Our target was the SH3 domain-binding glutamic acid-rich-like protein from Clupeocephala.

Target sequence: MIGSLFLSPLQVKKRQQAVVGFLESNRISFQEVDITNVEERRLWMYQHIPPEKHPDKGNPLPPQIFNGDCYCGDYEDFFQSKENNTVFTFLGLSSPPSVKV

Starting minibinder: NNVRNRPYPSPELEPYRKIIDKIVDKYLDIREKVLKFFEKILKKLGDSISDFILKIIELIIEILEIIEKILMKIYDFLYDAEPIWYIQINN

The two are predicted to dock like this:
């Protein structure tokens, strides 16, 4: 009757926007890929997610994050990287340059 | 990789995006607490829970669904959101 502690659709949208907002605010170039109508993009996504991260059933939850062809992780991985101050490493990007003397 | 920009978000809407973010965060926090509370009650009482209390729980869940539907429409408008299955950084 109440099985609704599952992730709400609104929370999924918010998670997607959190990742996109971070990339936009840091001026990181990216693209958003909808796989709904393009089997080729869906297969590419599945082929580039590590097998240990594949769900037992269904599609992986959005967002899934890539740098080029390299898998970065999902939202939980992104969130943890921000908490640990390792988000640029997680995204496979150079950290902002340190101030040099 | 080609640089692909999201459609430019209208900067005049930015204050409203901040407001909707706060409202959505509060809604999701309240939703989680309410649903966890109902789950605990149902687990603890099982078949002993009265039909009247079950109807109240159902009504509250319906109200939450209506609220979420409204918030989702506002959120989609303010962010010009589309379904996203993956994000690919262009490096």
């Amino acid at each position: 009757m109440i099985g609704s502690l599952f992730l709400s659709p609104l929370q999924v949208k918010k998670r997607q926007q959190a990742v996109v907002g971070f990339l936009e605010s840091n001026r990181i170039s990216f693209q958003e890929v909808d796989i709904t109508n393009v089997e080729e993009r869906r297969l590419w996504m599945y082929q580039h997610i590590p097998p240990e991260k594949h769900p037992d059933k269904g599609n992986p939850l959005p967002p899934q994050i890539f740098n080029g062809d390299c898998y970065c992780g999902d939202y939980e991985d992104f969130f943890q990287s921000k908490e640990n101050n390792t988000v640029f490493t997680f995204l496979g990007l150079s950290s902002p340059p340190s101030v040099k003397v | 990789n080609n640089v692909r920009n999201r459609p430019y978000p209208s900067p005049e809407l930015e204050p409203y995006r901040k407001i909707i973010d706060k409202i959505v965060d509060k809604y999701l926090d309240i939703r989680e607490k309410v649903l966890k509370f109902f789950e605990k009650i149902l687990k603890k009482l099982g078949d002993s829970i009265s039909d009247f209390i079950l109807k109240i729980i159902e009504l509250i869940i319906e109200i939450l669904e209506i609220i979420e539907k409204i918030l989702m429409k506002i959120y989609d408008f303010l962010y010009d959101a589309e379904p996203i299955w993956y994000i690919q950084i262009n490096n």

All the structures and outcomes here were computed rather than measured, so real binding may differ.

We began with L35Q, in the binder's first helix, where leucine rested against the target's S4 and L5. Our model estimated that this swap did not change binding. The glutamine met target F6 instead, apparently an even trade, and we kept the starting design.

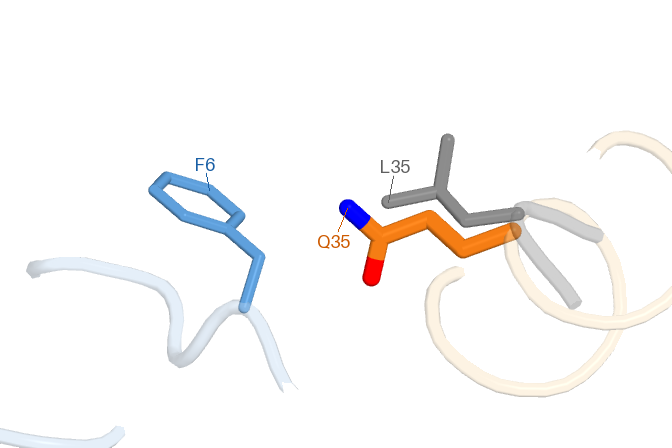
L35Q beside target F6, with the old side chain in gray, the new one in orange and target residues in blue. In every panel, a dashed line is a polar contact in that particular model; only those that persist from model to model count as bonds in the text.

The next variant carried V3I, in the binder's N-terminal loop, where valine touched target S29. Predicted consequence: preserved binding. The isoleucine lay against target Q31 and R41, which suggested that this loop could settle in more than one way. The swap was not kept.

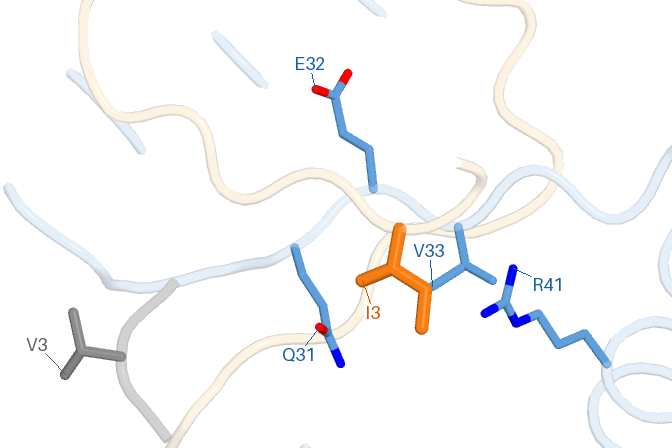
V3I with target Q31, E32, V33 and R41.

Then came D25G, L35I and E58H together. In the first helix, D25 formed a salt bridge with target K14, and L35 touched target S4 and L5; E58, in the second helix, had no regular partner. The short version: likely no change in binding. Binder G25 and I35 only grazed the target, and H58 still had no partner. The salt bridge seemed dispensable, at least in this combination, and we stayed with the starting design.

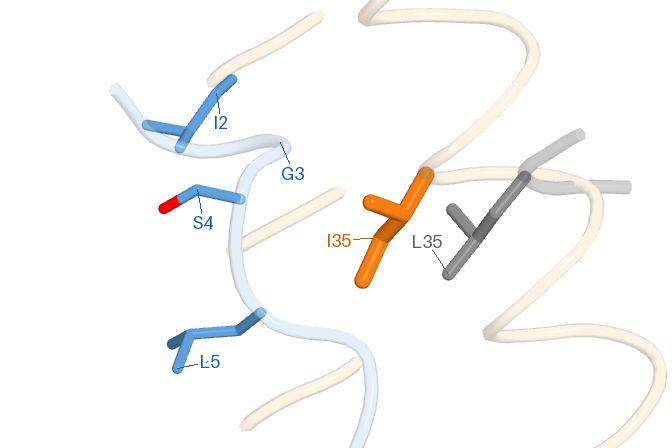
L35I with target I2, G3, S4 and L5.

W85D took us to the binder's strand. The tryptophan lay against target D34, I35, N59 and P62, while its backbone paired with target V33 and Q64. Our model estimated that W85D boosted binding, making this the best design so far. The aspartate kept the pairing and added a hydrogen bond to the backbone of target I35. Elsewhere, binder R4 gained a backbone bond with target E32 and binder V3 reached target V33 and R41, though binder I89 lost its bond to target G68. These gains may have outweighed the repulsion from the target's nearby D34.

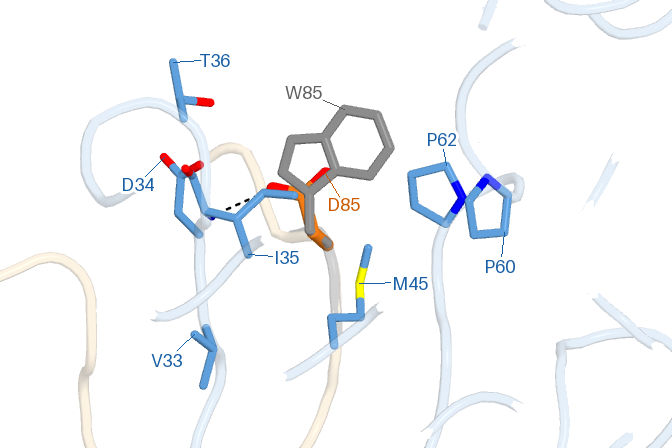
W85D among target V33, D34, I35 and P62.

On that background we tried L28Q, E82Q and N90M. L28, in the first helix, touched target Q11. In the loops flanking the strand, E82 brushed target Q16, and N90 hydrogen-bonded to target S29. Predicted consequence: weakened binding, so all three were dropped. Binder Q28 still touched target Q11, while Q82 had no lasting contact. M90 kept its backbone pairing with target S29 but lost the additional hydrogen bond, and the N-terminal loop lost its recent gains. We could not assign the cost to any one swap.

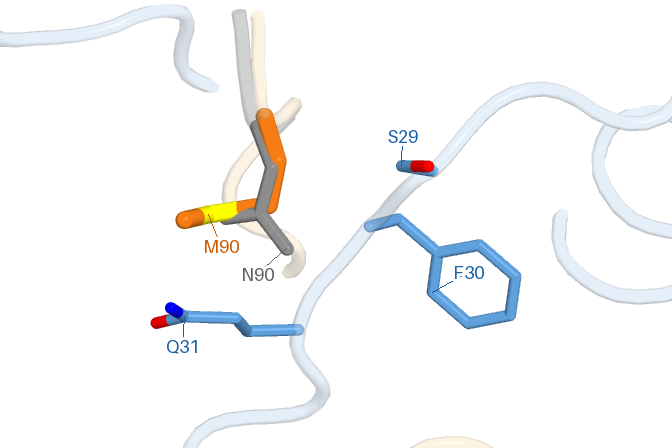
N90M with target S29, F30 and Q31.

Next was E68D, in the second helix. The glutamate hydrogen-bonded to target S8 and to the backbone of target L10. The short version: likely worse binding, and we kept glutamate. The aspartate hardly reached either partner. It carried the same charge on a side chain one carbon shorter, so charge alone was probably not enough without those bonds.

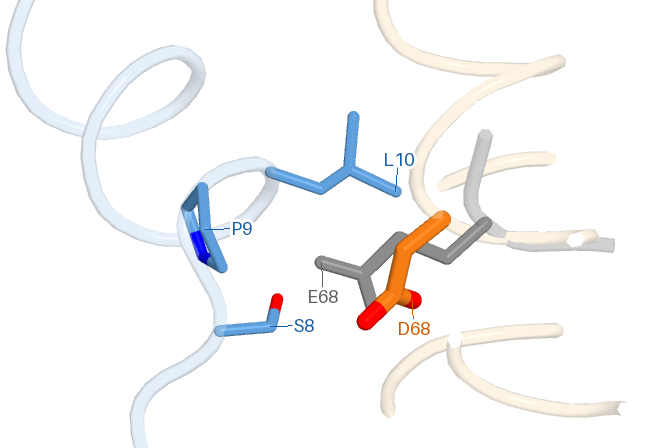
E68D with target S8, P9 and L10.

Another variant combined N2P, M72I and E82G. N2, in the N-terminal loop, hydrogen-bonded to target D34; M72, in the second helix, covered target P9, L10 and K13; and loop residue E82 skimmed target Q16. Our model estimated that the trio improved binding, and it became the best design so far. The proline touched target R41, the isoleucine held on to target P9 and L10, and the glycine backbone bonded to target K13. Binder L28 also reached target L10. Proline may have steadied one loop while glycine freed another, but none of the swaps was tested alone.

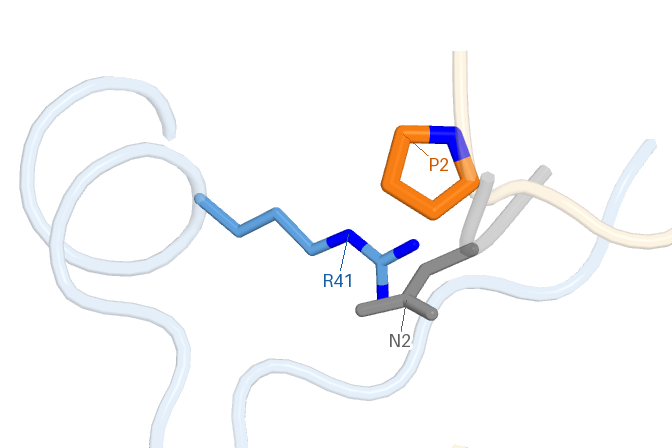
N2P beside target R41.

Back on the strand, we tried Y86Q. The tyrosine nestled among target V33, I35, W44, M45, Q64 and F66. Predicted consequence: weaker binding, so tyrosine stayed. The glutamine kept the backbone pairing and found a hydrogen bond to target R41, but no longer touched target W44 or Q64. A new polar bond was probably poor compensation for an aromatic ring in this largely hydrophobic pocket.

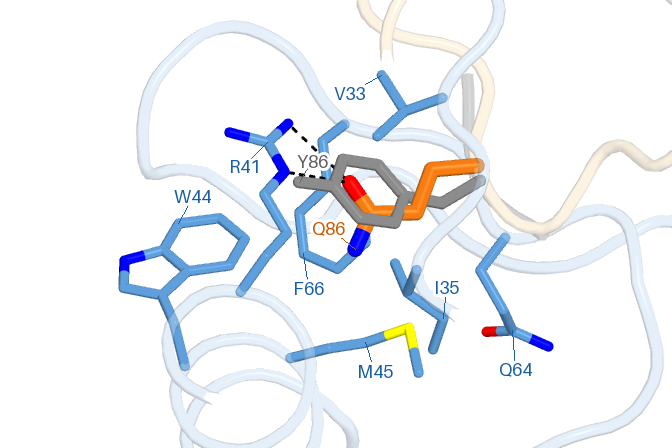
Y86Q among target V33, I35, R41, W44, M45 and F66.

F52L changed a second-helix residue with no consistent target contact. The short version: binding was likely unchanged. Leucine made no lasting contact either, as one might expect away from the interface, and we did not carry it forward.

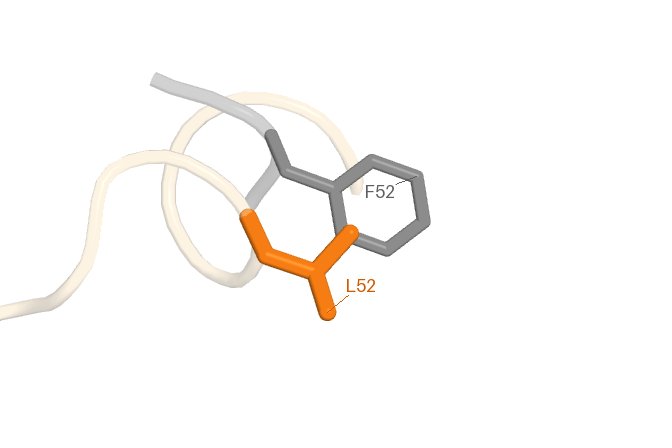
F52L, with no target residue near enough to be shown.

With I89M we returned to the strand, where isoleucine sat among target L23, I28, F66, N67, L91 and L93. Our model estimated that binding stayed about the same. Methionine reached most of those residues, and its backbone paired with target G68 as well as F66. This patch seemed to accept either hydrophobic shape, and we retained isoleucine.

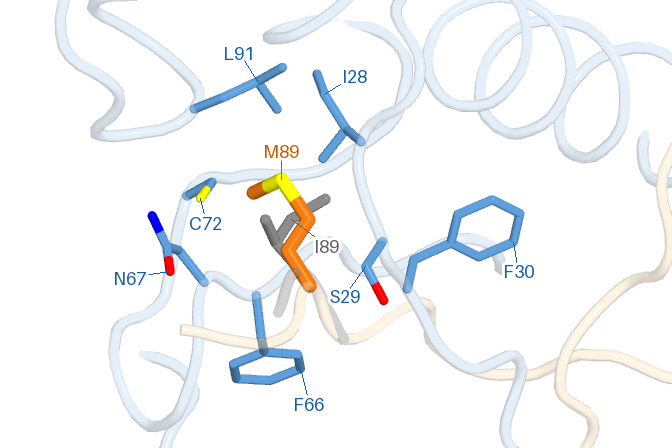
I89M with target I28, F66, N67 and L91.

We then tried V3D, R4E and Y75N. In the N-terminal loop, V3 touched target Q31 and V33, and the backbone of R4 paired with target E32. In the second helix, Y75 leaned on target K13 and Q17. Predicted consequence: greatly weakened binding, and the variant was set aside. Neither new acidic residue held a contact, binder R6 lost its bond to target Q17, and N75 bonded to target K14. Repulsion from target E32 may have dislodged the loop, although losing the tyrosine ring could also have mattered.

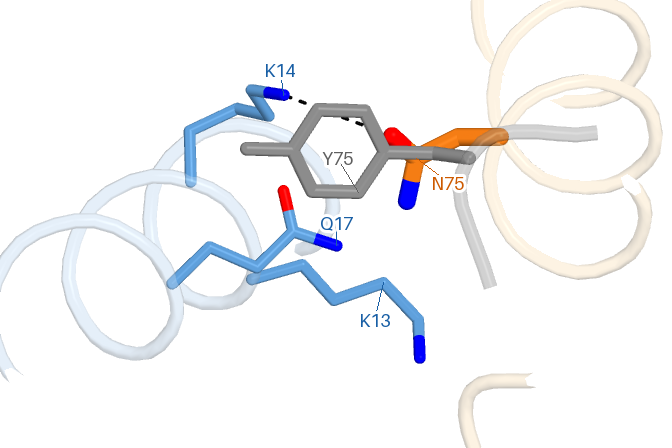
Y75N with target K13, K14 and Q17.

I84A lay in the loop just before the strand. The isoleucine touched target Q16 and E32, and its backbone bonded to that glutamine. The short version: likely better binding, so this became the best design so far. Alanine kept only the contact with target E32, and binder G82 lost its bond to target K13. The contacts did not explain the gain; perhaps a smaller side chain eased crowding beside the strand.

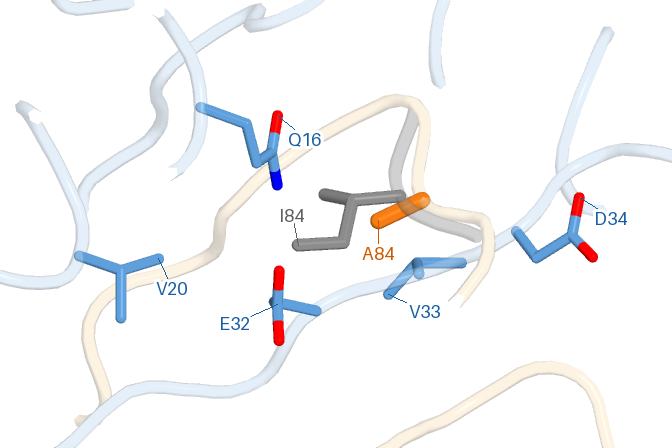
I84A with target Q16, V20, E32, V33 and D34.

E68L revisited the second-helix glutamate that bonded to target S8 and the backbone of target L10. Our model estimated that this swap diminished binding, so it was not kept. Leucine still touched target L10 but could make neither hydrogen bond, and binder R31 came away from target S8. Together with E68D, this suggested that the position needed both reach and a hydrogen-bonding tip.

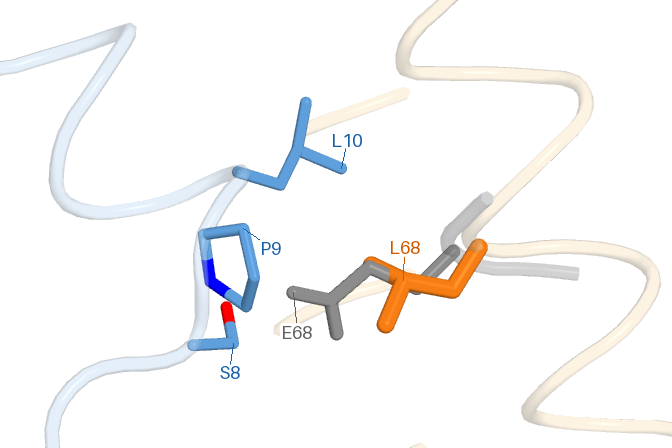
E68L with target S8, P9 and L10.

L28K altered the first helix, where leucine by now lay against target L10, Q11 and K14. Predicted consequence: much weaker binding, and leucine stayed. Lysine retained only the contact with target Q11, and the binder's P9 lost touch with target E24. The likely costs were lost hydrophobic packing and a positive charge near target K14. The earlier variant containing L28Q was also consistent with a preference for a nonpolar residue here.

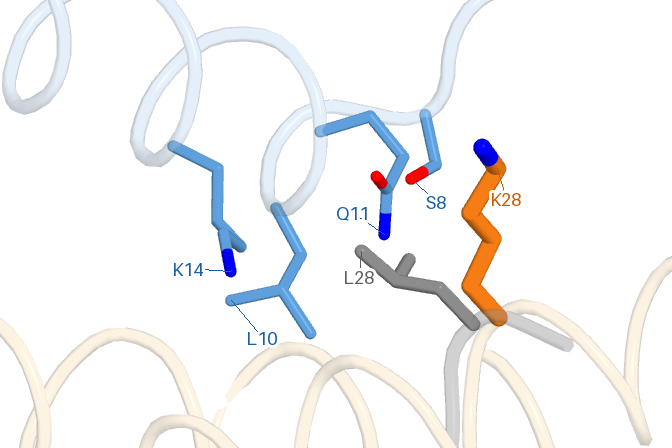
L28K with target S8, L10, Q11 and K14.

Then came I61M, in the second helix, where isoleucine had no regular partner in the best design so far. The short version: likely no difference in binding. Methionine reached target M1, but touching the very end of that chain seemed to add little, and we left the swap behind.

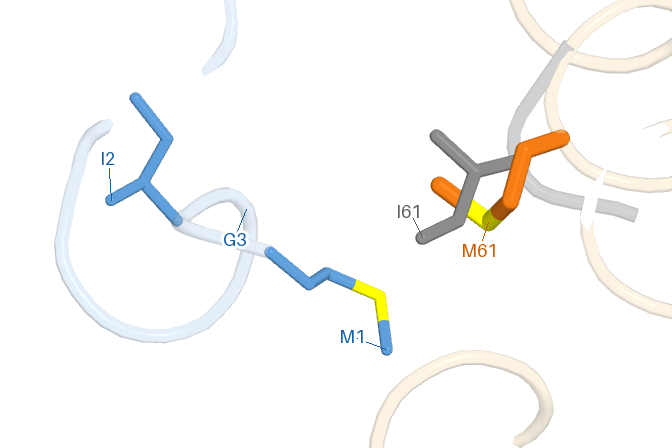
I61M with target M1, I2 and G3.

R4K changed the N-terminal loop, where arginine held target E32 through both backbone pairing and a salt bridge. Our model estimated that it reduced binding, so we kept arginine. Lysine made neither interaction and only grazed target Q31 and E32. Since the charge was unchanged, arginine's longer reach and broad hydrogen-bonding head probably mattered.

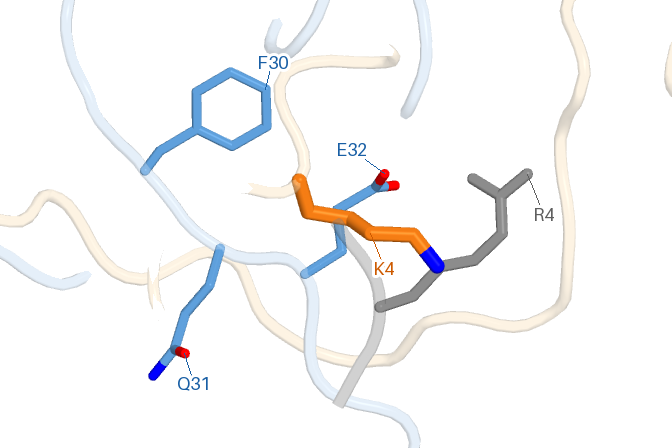
R4K with target F30, Q31 and E32.

The best design overall was therefore the I84A variant, which also carried W85D, N2P, M72I and E82G. It was predicted to bind far better than the starting design, and its interface was modelled with confidence.

Final sequence: NPVRNRPYPSPELEPYRKIIDKIVDKYLDIREKVLKFFEKILKKLGDSISDFILKIIELIIEILEIIEKILIKIYDFLYDAGPADYIQINN

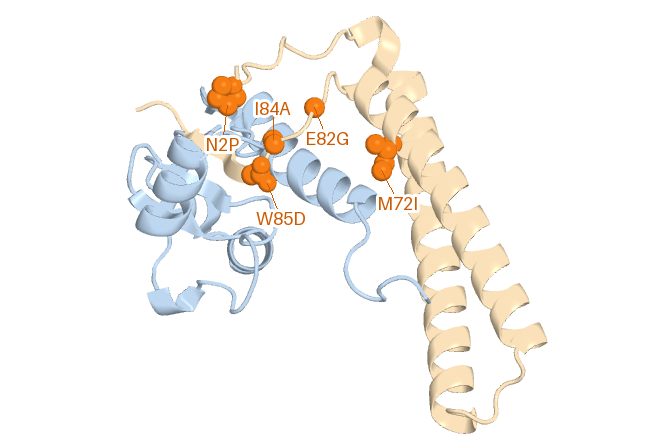
The whole final complex, with the target in pale blue, the binder in pale orange and side chains that differ from the start as orange spheres.

So what did this target want? The predictions favored a binder strand, around positions 85 to 89, whose backbone paired with target strands on both sides. They preferred a small alanine at 84 leading into it, aspartate over tryptophan at 85 and an aromatic tyrosine at 86, with either isoleucine or methionine filling the hydrophobic patch at 89. Around the target's L10, they favored binder helices offering a nonpolar leucine at 28 and a hydrogen-bonding glutamate at 68. In the binder's N-terminal loop, they favored arginine at 4, facing target E32.

They argued against lysine at binder positions 4 or 28, a shorter or nonpolar residue at 68, glutamine at 86, and acidic residues at 3 and 4 combined with asparagine at 75. The swaps tried at 35, 52 and 61 made little predicted difference.